Binder variants against human Gastrokine-3

The target is human Gastrokine-3: MMNIRFNHPLYGSFGTQIIHIGAFQGMVSIRDNNIFSEWDGILDYKNALLVAKVFNKMACVLARMDKAVFPSLDDISKALDKQAFKYYPSTRGLTYTVLPSWVKNLAQYGKPIKNMCRDDPTYFAQQQKEGTALAIDSNSCFEIQLLSFMGLFICGETPGL

The starting minibinder is: GNEELERIVQRMFDIRAEMRAMMRALKDAGASRGTILAYKKAFQDFLRAFRKTFREWKRRLAQ

This is the structural model for those sequences.
């Protein structure tokens, strides 16, 4: 497994990302320490899941990862290897909406996800089609940047139950 | 220049750390859910407002 530290793809020296690839687990973990939105993430390629712990919301979100749009494990490995910070110029990235339902049994997703999210509630989120987000309050959105590949918006309240 | 921007960024990291610690401390101290939610929203609103002004400051200071 390899831990690699990068200047933040959006903020340069004003933030960092640390990427760890668990090749046998089929997972990529990301630690993002940027000045506006600190988050930790796991991309689970075996189960096609995206899980993000959003520290200023005191919550995790769990969503399906659209493999047709997300970088592959190989893409991430090549980007970390020095040569190919592959650029995915999406217009605005993908938007996910937080659902009113939460994960009741976090252990079913394995230890990495359980351990990341054990101290806060985990909510499901659903990917939205572009243009169907007319009711989304843009102030409720949290931005996640996956290296230099793409941006994601996670929108909606994480109710403090 | 860049020195001023770096000082602003460092102060912002410090503020973020303080506000995150306060949110956790409120939860650990048994503060009401409404209190924690209100602080959480204020913290998120502060960060979004700062993001907008930071990009403008960065452009101006880089000139």
């Amino acid at each position: 497994m390899m831990n690699i530290r990068f200047n933040h793809p959006l903020y340069g020296s004003f933030g960092t990302q640390i990427i760890h690839i668990g090749a046998f687990q089929g997972m990529v973990s990301i630690r993002d320490n940027n000045i506006f939105s600190e988050w930790d993430g796991i991309l689970d390629y075996k189960n096609a899941l995206l899980v993000a712990k959003v520290f200023n919301k005191m919550a995790c979100v769990l969503a399906r990862m659209d493999k047709a749009v997300f970088p592959s494990l190989d893409d991430i490995s090549k980007a970390l290897d020095k040569q190919a910070f592959k650029y995915y110029p999406s217009t605005r990235g993908l938007t996910y909406t937080v659902l009113p339902s939460w994960v009741k049994n976090l252990a079913q997703y394995g230890k990495p996800i359980k351990n990341m999210c054990r101290d806060d509630p985990t909510y499901f989120a659903q990917q939205q089609k572009e243009g169907t987000a007319l009711a989304i309050d843009s102030n409720s959105c949290f931005e996640i940047q996956l290296l230099s590949f793409m941006g994601l918006f996670i929108c909606g309240e994480t109710p403090g139950l | 220049g860049n020195e001023e921007l770096e000082r602003i960024v460092q102060r912002m990291f410090d503020i973020r750390a303080e506000m995150r610690a306060m949110m956790r401390a409120l939860k650990d101290a048994g503060a009401s859910r409404g209190t924690i939610l209100a602080y959480k929203k204020a913290f998120q609103d502060f960060l979004r407002a700062f993001r907008k002004t930071f990009r403008e400051w960065k452009r101006r200071l880089a000139q």

Every structure here is a prediction, and every binding outcome is inferred from those structures rather than measured.

Trial 1 makes the swaps F13S/F54L, and the modelled interaction gets weaker than in the parent, meaning the best design so far. Binder F13 rests against target N33, N34 and I35, and binder F54 against target F14, I35 and F36. With both rings replaced, the model cannot place the binder reliably, perhaps because smaller side chains cover this largely hydrophobic patch poorly.

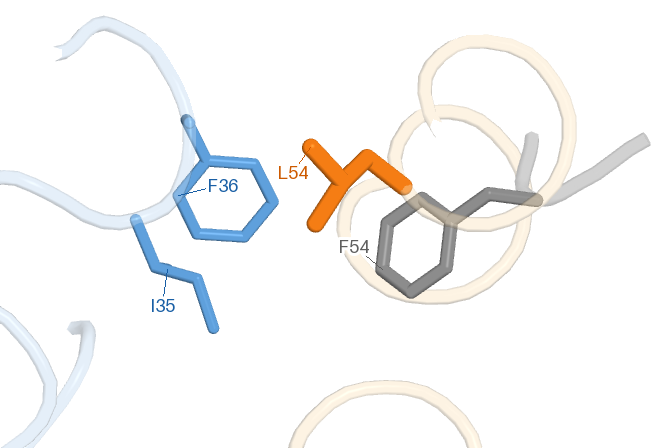
F54L near target I35 and F36, with the old binder laid onto the new pose, the old side chain gray, the new one orange and target residues blue. The close-ups each come from a single predicted structure, whose polar contacts are dashed; the description keeps to bonds found in a majority of the models.

Trial 2, F13Y/M23Q, is less likely to bind, by the model. It adds a hydroxyl to the ring beside target I35 and puts an amide where methionine touches target N56 and M58. No dependable pose emerges, and the two effects cannot be separated.

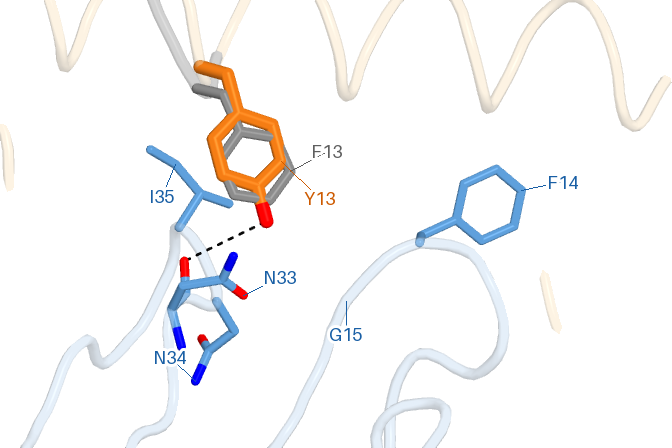
F13Y beside target F14, G15, N33, N34 and I35.

Trial 3, F13Y/M23Q/R51E, leaves predicted binding about level with the parent. Binder R51 had touched target F36, hydrogen-bonded to target S37 and formed a salt bridge with target E143. Reversing its charge appears to offset the other two swaps, although the pose is too uncertain to show how.

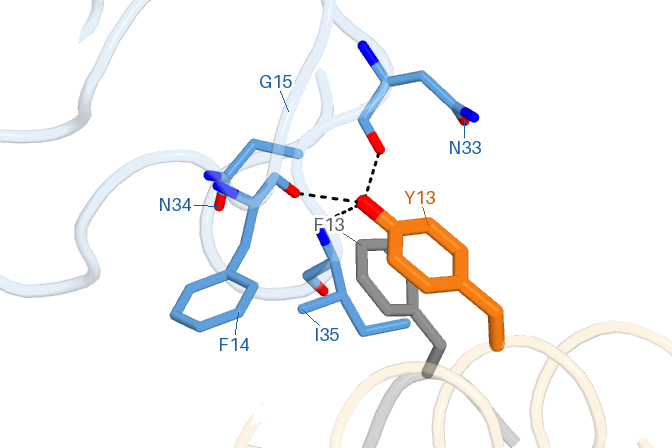
F13Y with target F14, G15 and N33 to I35.

With F43L/R48L in trial 4, the modelled interface deteriorates. On the binder's second helix, F43 lies against target N56, and R48 hydrogen-bonds to the backbone of target N139. Leucine offers neither a broad ring nor a side-chain hydrogen bond, which may be why no clear binding mode remains.

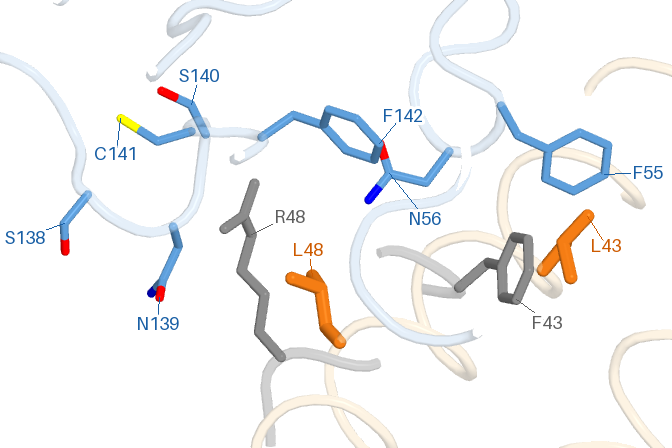
F43L/R48L among target F55, N56 and S138 to F142.

Trial 5, R20K/K40N/R51K, is predicted to bind more weakly. In the parent, R20 and R51 pair with target E38 and E143, while K40 hydrogen-bonds to target K57 and T158. Lysine keeps arginine's charge with fewer hydrogen-bond donors, and asparagine has a shorter reach, but without a reliable pose the cause stays open.

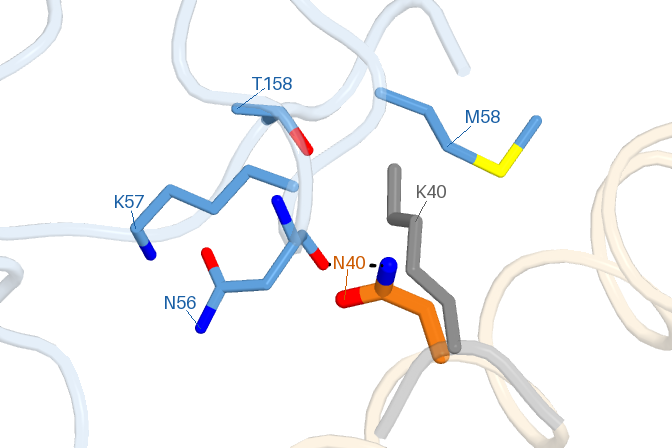
K40N near target N56, K57, M58 and T158.

In trial 6, F13W/M23H/R33I weakens the modelled interaction. The swaps enlarge the ring beside target I35, set a polar ring by target M58 and shorten the side chain touching target L161. Poor fit is plausible, though the model settles on no convincing placement.

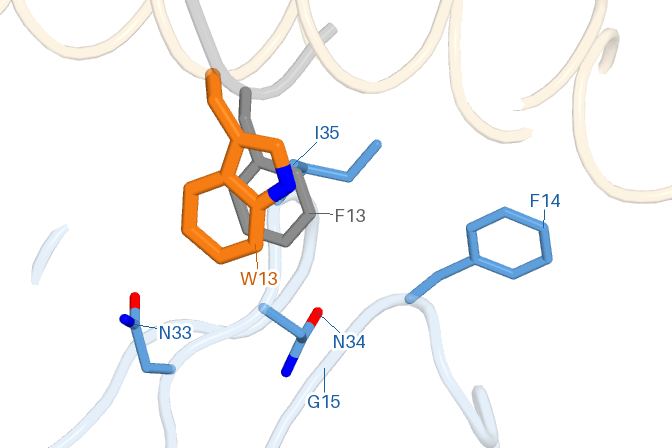
F13W beside target F14, G15, N33, N34 and I35.

Trial 7 makes K40N/Q44D/R51E, and the modelled interface improves, so this becomes the parent. The binder shifts. Its N40 gives up lysine's bonds to target K57 and T158, instead bonding to the backbone of target N56 and touching target M58. Binder D44 hydrogen-bonds to the side chain of target N56, where glutamine had reached the backbone. Binder E51 still touches target F36 but loses arginine's polar contacts.

Elsewhere, binder R33 gains a backbone hydrogen bond to target M58 and a salt bridge with target D120, while binder M23 loses its contacts. Short polar side chains may suit the surface around target N56, but no single swap can take the credit.

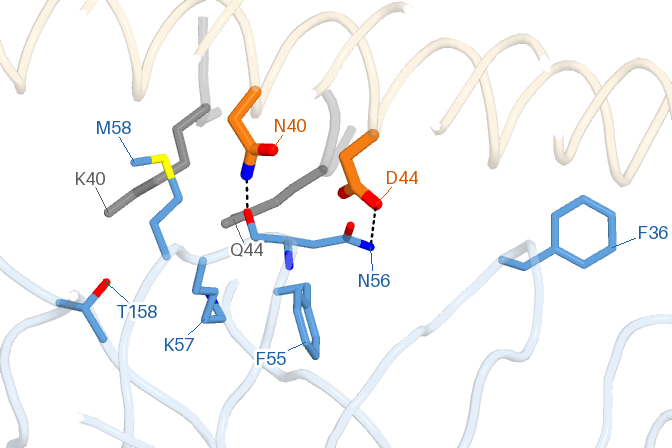
K40N/Q44D with target F36, F55 to M58 and T158.

Trial 8, R20K/R55L, is far less likely to bind than this new parent, by the model. Binder R20 had paired with target E38 and leaned on target F55, whereas binder R55 had no lasting contact. The variant has no trustworthy pose, and the contacts do not explain so large a loss.

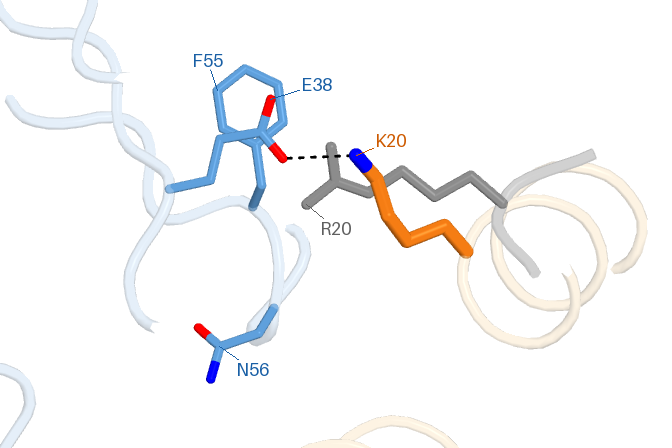
R20K near target E38, F55 and N56.

In trial 9, D44E alone makes the modelled interaction weaker. Glutamate still touches target N56 but loses the hydrogen bond, and new contacts from binder F54 and K58 to target Y11 do not compensate. Since the charge is unchanged, the extra methylene probably carries the carboxylate out of bonding position.

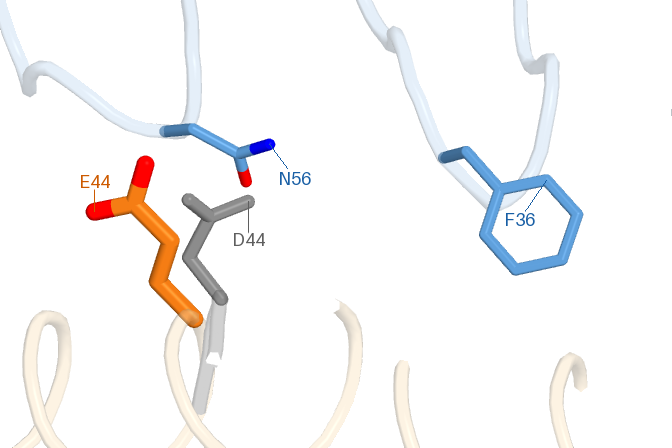
D44E beside target F36 and N56.

Trial 10, R16S/L37Y/E51M, is predicted to bind much more weakly. Binder R16 had bonded to the backbone of target N33 and N34 and paired with target E38, while binder L37 and E51 touched target M58 and F36, respectively. Serine lacks arginine's reach and charge, a plausible contributor, but the swaps come together and the binder's placement becomes uncertain.

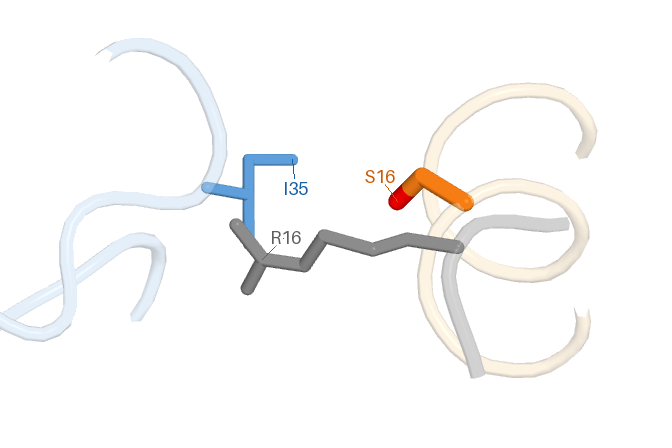
R16S near target I35, with the old binder laid onto the new pose.

Trial 11, R20K/M23Q, is predicted to bind more tightly, and both swaps are carried forward. As the pose shifts, binder K20 keeps the salt bridge with target E38 but leaves target F55. Binder Q23 hydrogen-bonds to target N56, where methionine had no steady partner, and binder E51 gains a bond to target Y11. Both swaps appeared earlier in losing combinations, so their value probably depends on context: here Q23 joins binder N40 and D44 around the same target asparagine.

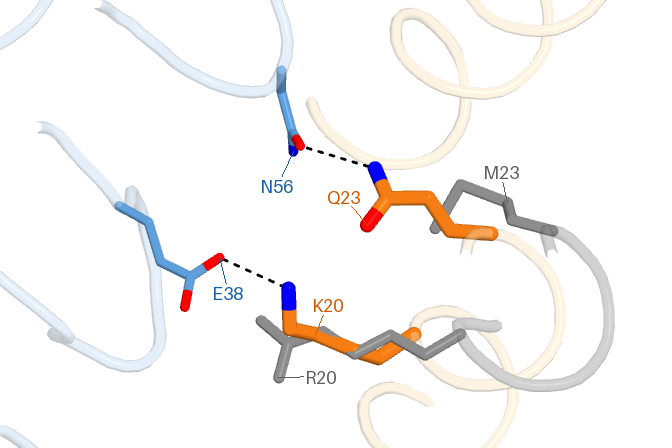
R20K/M23Q with target E38 and N56, the old binder laid onto the new pose.

With L47W/E51I in trial 12, the modelled interface deteriorates sharply. Both positions still touch target F36, and both now reach target I35, tryptophan through a backbone hydrogen bond. However, isoleucine cannot keep the bond to target Y11, and binder R16 and Q23 lose theirs to target I35 and N56. The added bulk may push the binder away from its polar anchors.

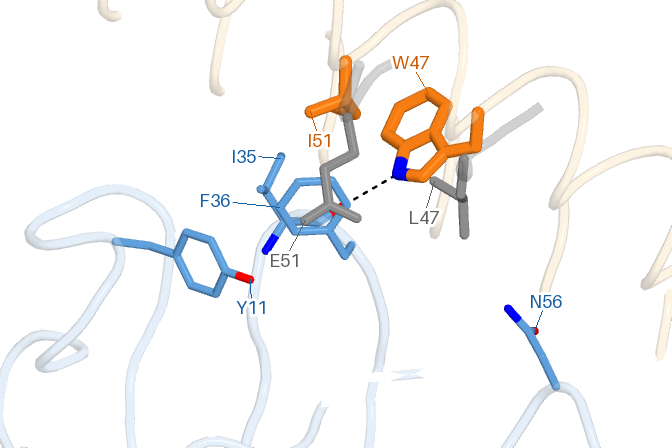
L47W/E51I among target Y11, I35, F36 and N56.

Trial 13 makes R16M/Q23T, and the modelled interaction gets much weaker, with no well-defined pose. Methionine cannot replace arginine's hydrogen bond to the backbone of target I35, and threonine is probably too short to reach target N56. Either loss could matter.

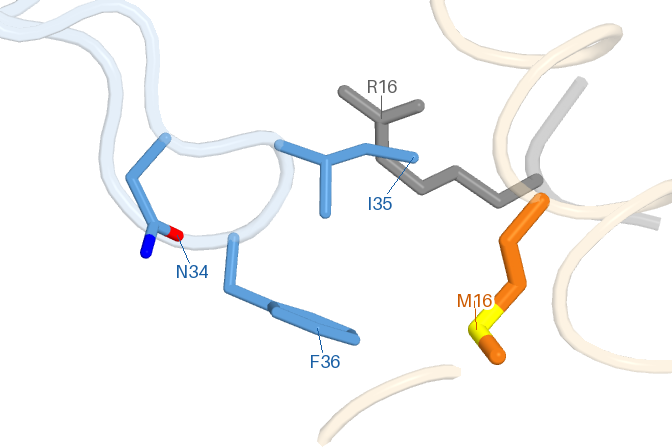
R16M near target N34, I35 and F36.

Trial 14, R48K, is about as likely to bind as the parent, by the model, and is not kept. Arginine rests against target N139, while lysine bonds to its backbone. Either long, positive side chain seems acceptable here.

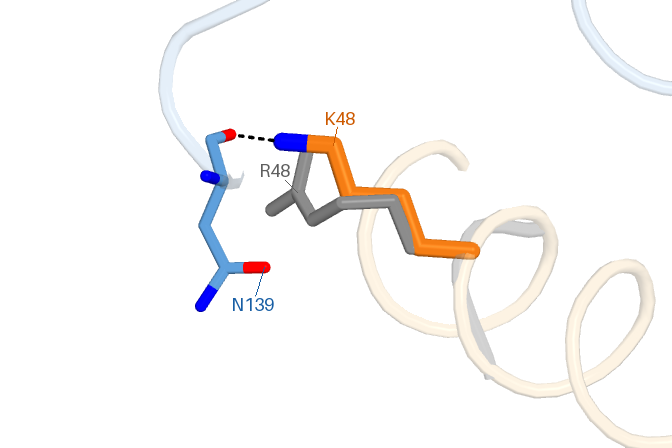
R48K beside target N139.

In trial 15, E51K strengthens the modelled interaction and joins the parent. Lysine stays against target F36 and loses the hydrogen bond to target Y11, so the contacts do not explain the gain. A positive charge may suit nearby target E143, but R51E appeared helpful in trial 3, so any such preference would depend on the surrounding sequence.

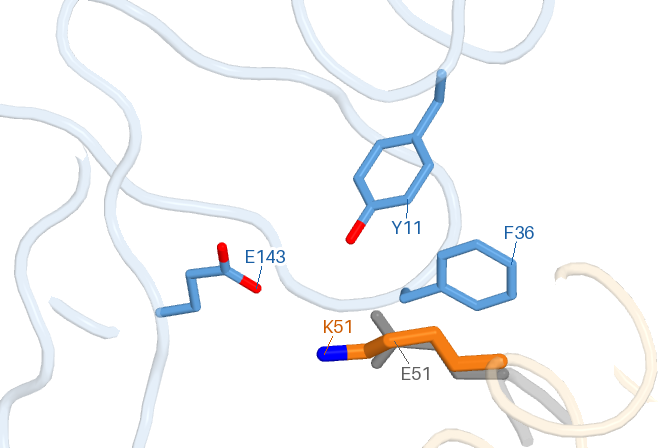
E51K with target Y11, F36 and E143.

Trial 16, A49V/F54Y/K58M, is predicted to bind more weakly. Binder position 49 has no steady contact before or after, Y54 keeps the ring's contacts with target F14 and F36, and M58 of the binder loses lysine's glancing touch on target F14. Binder R48 and F50 also slip off target N139 and I35, suggesting an indirect cost.

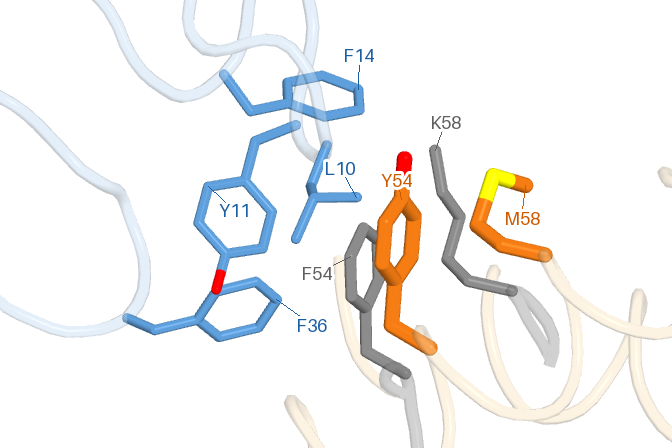
F54Y/K58M near target L10, Y11, F14 and F36.

Trial 17 makes F54Y alone, and predicted binding is essentially unchanged, so the parent stays. Tyrosine keeps the contacts with target F14 and F36 and adds a hydrogen bond to target H8, showing that an extra bond need not bring a gain. The loss in trial 16 therefore probably involves A49V, K58M or the combination of swaps.

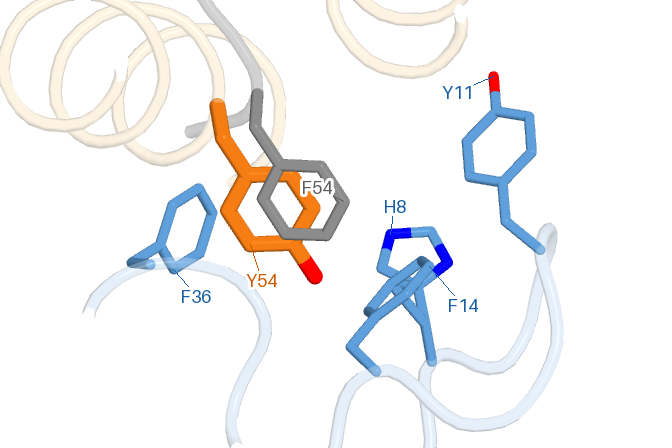
F54Y among target H8, Y11, F14 and F36.

The best design overall comes from trial 15 and carries R20K/M23Q/K40N/Q44D/R51K relative to the start: GNEELERIVQRMFDIRAEMKAMQRALKDAGASRGTILAYNKAFDDFLRAFKKTFREWKRRLAQ

It is predicted to bind far more tightly than the start, with moderate confidence in the modelled interface. It differs from the losing variant of trial 5 only by M23Q/Q44D, both of which hydrogen-bond to target N56.

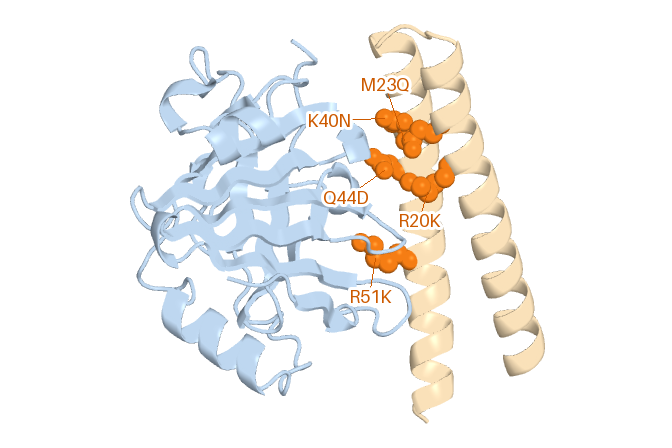
The whole final complex, with the target pale blue, the binder pale orange and side chains that differ from the start as orange spheres.

Against this target, the predictions favor a polar cluster beside a hydrophobic one. Target N56 is best met by binder Q23, N40 and D44, with the clearest evidence for the short aspartate at 44. Target F14, I35 and F36 are covered by binder F13, L47, F50, F54 and W57, and target M58 by binder I36 and L37. Long, positive binder side chains complete the interface: R16 at the backbone of target I35, K20 at target E38, R33 at target D120, K51 on target F36 and R55 at target E143.

The model tolerates lysine at binder position 48 and tyrosine at 54. It disfavors lengthening D44, and it disfavors combinations that remove R16, shrink both F13 and F54, or pair tryptophan at 47 with isoleucine at 51.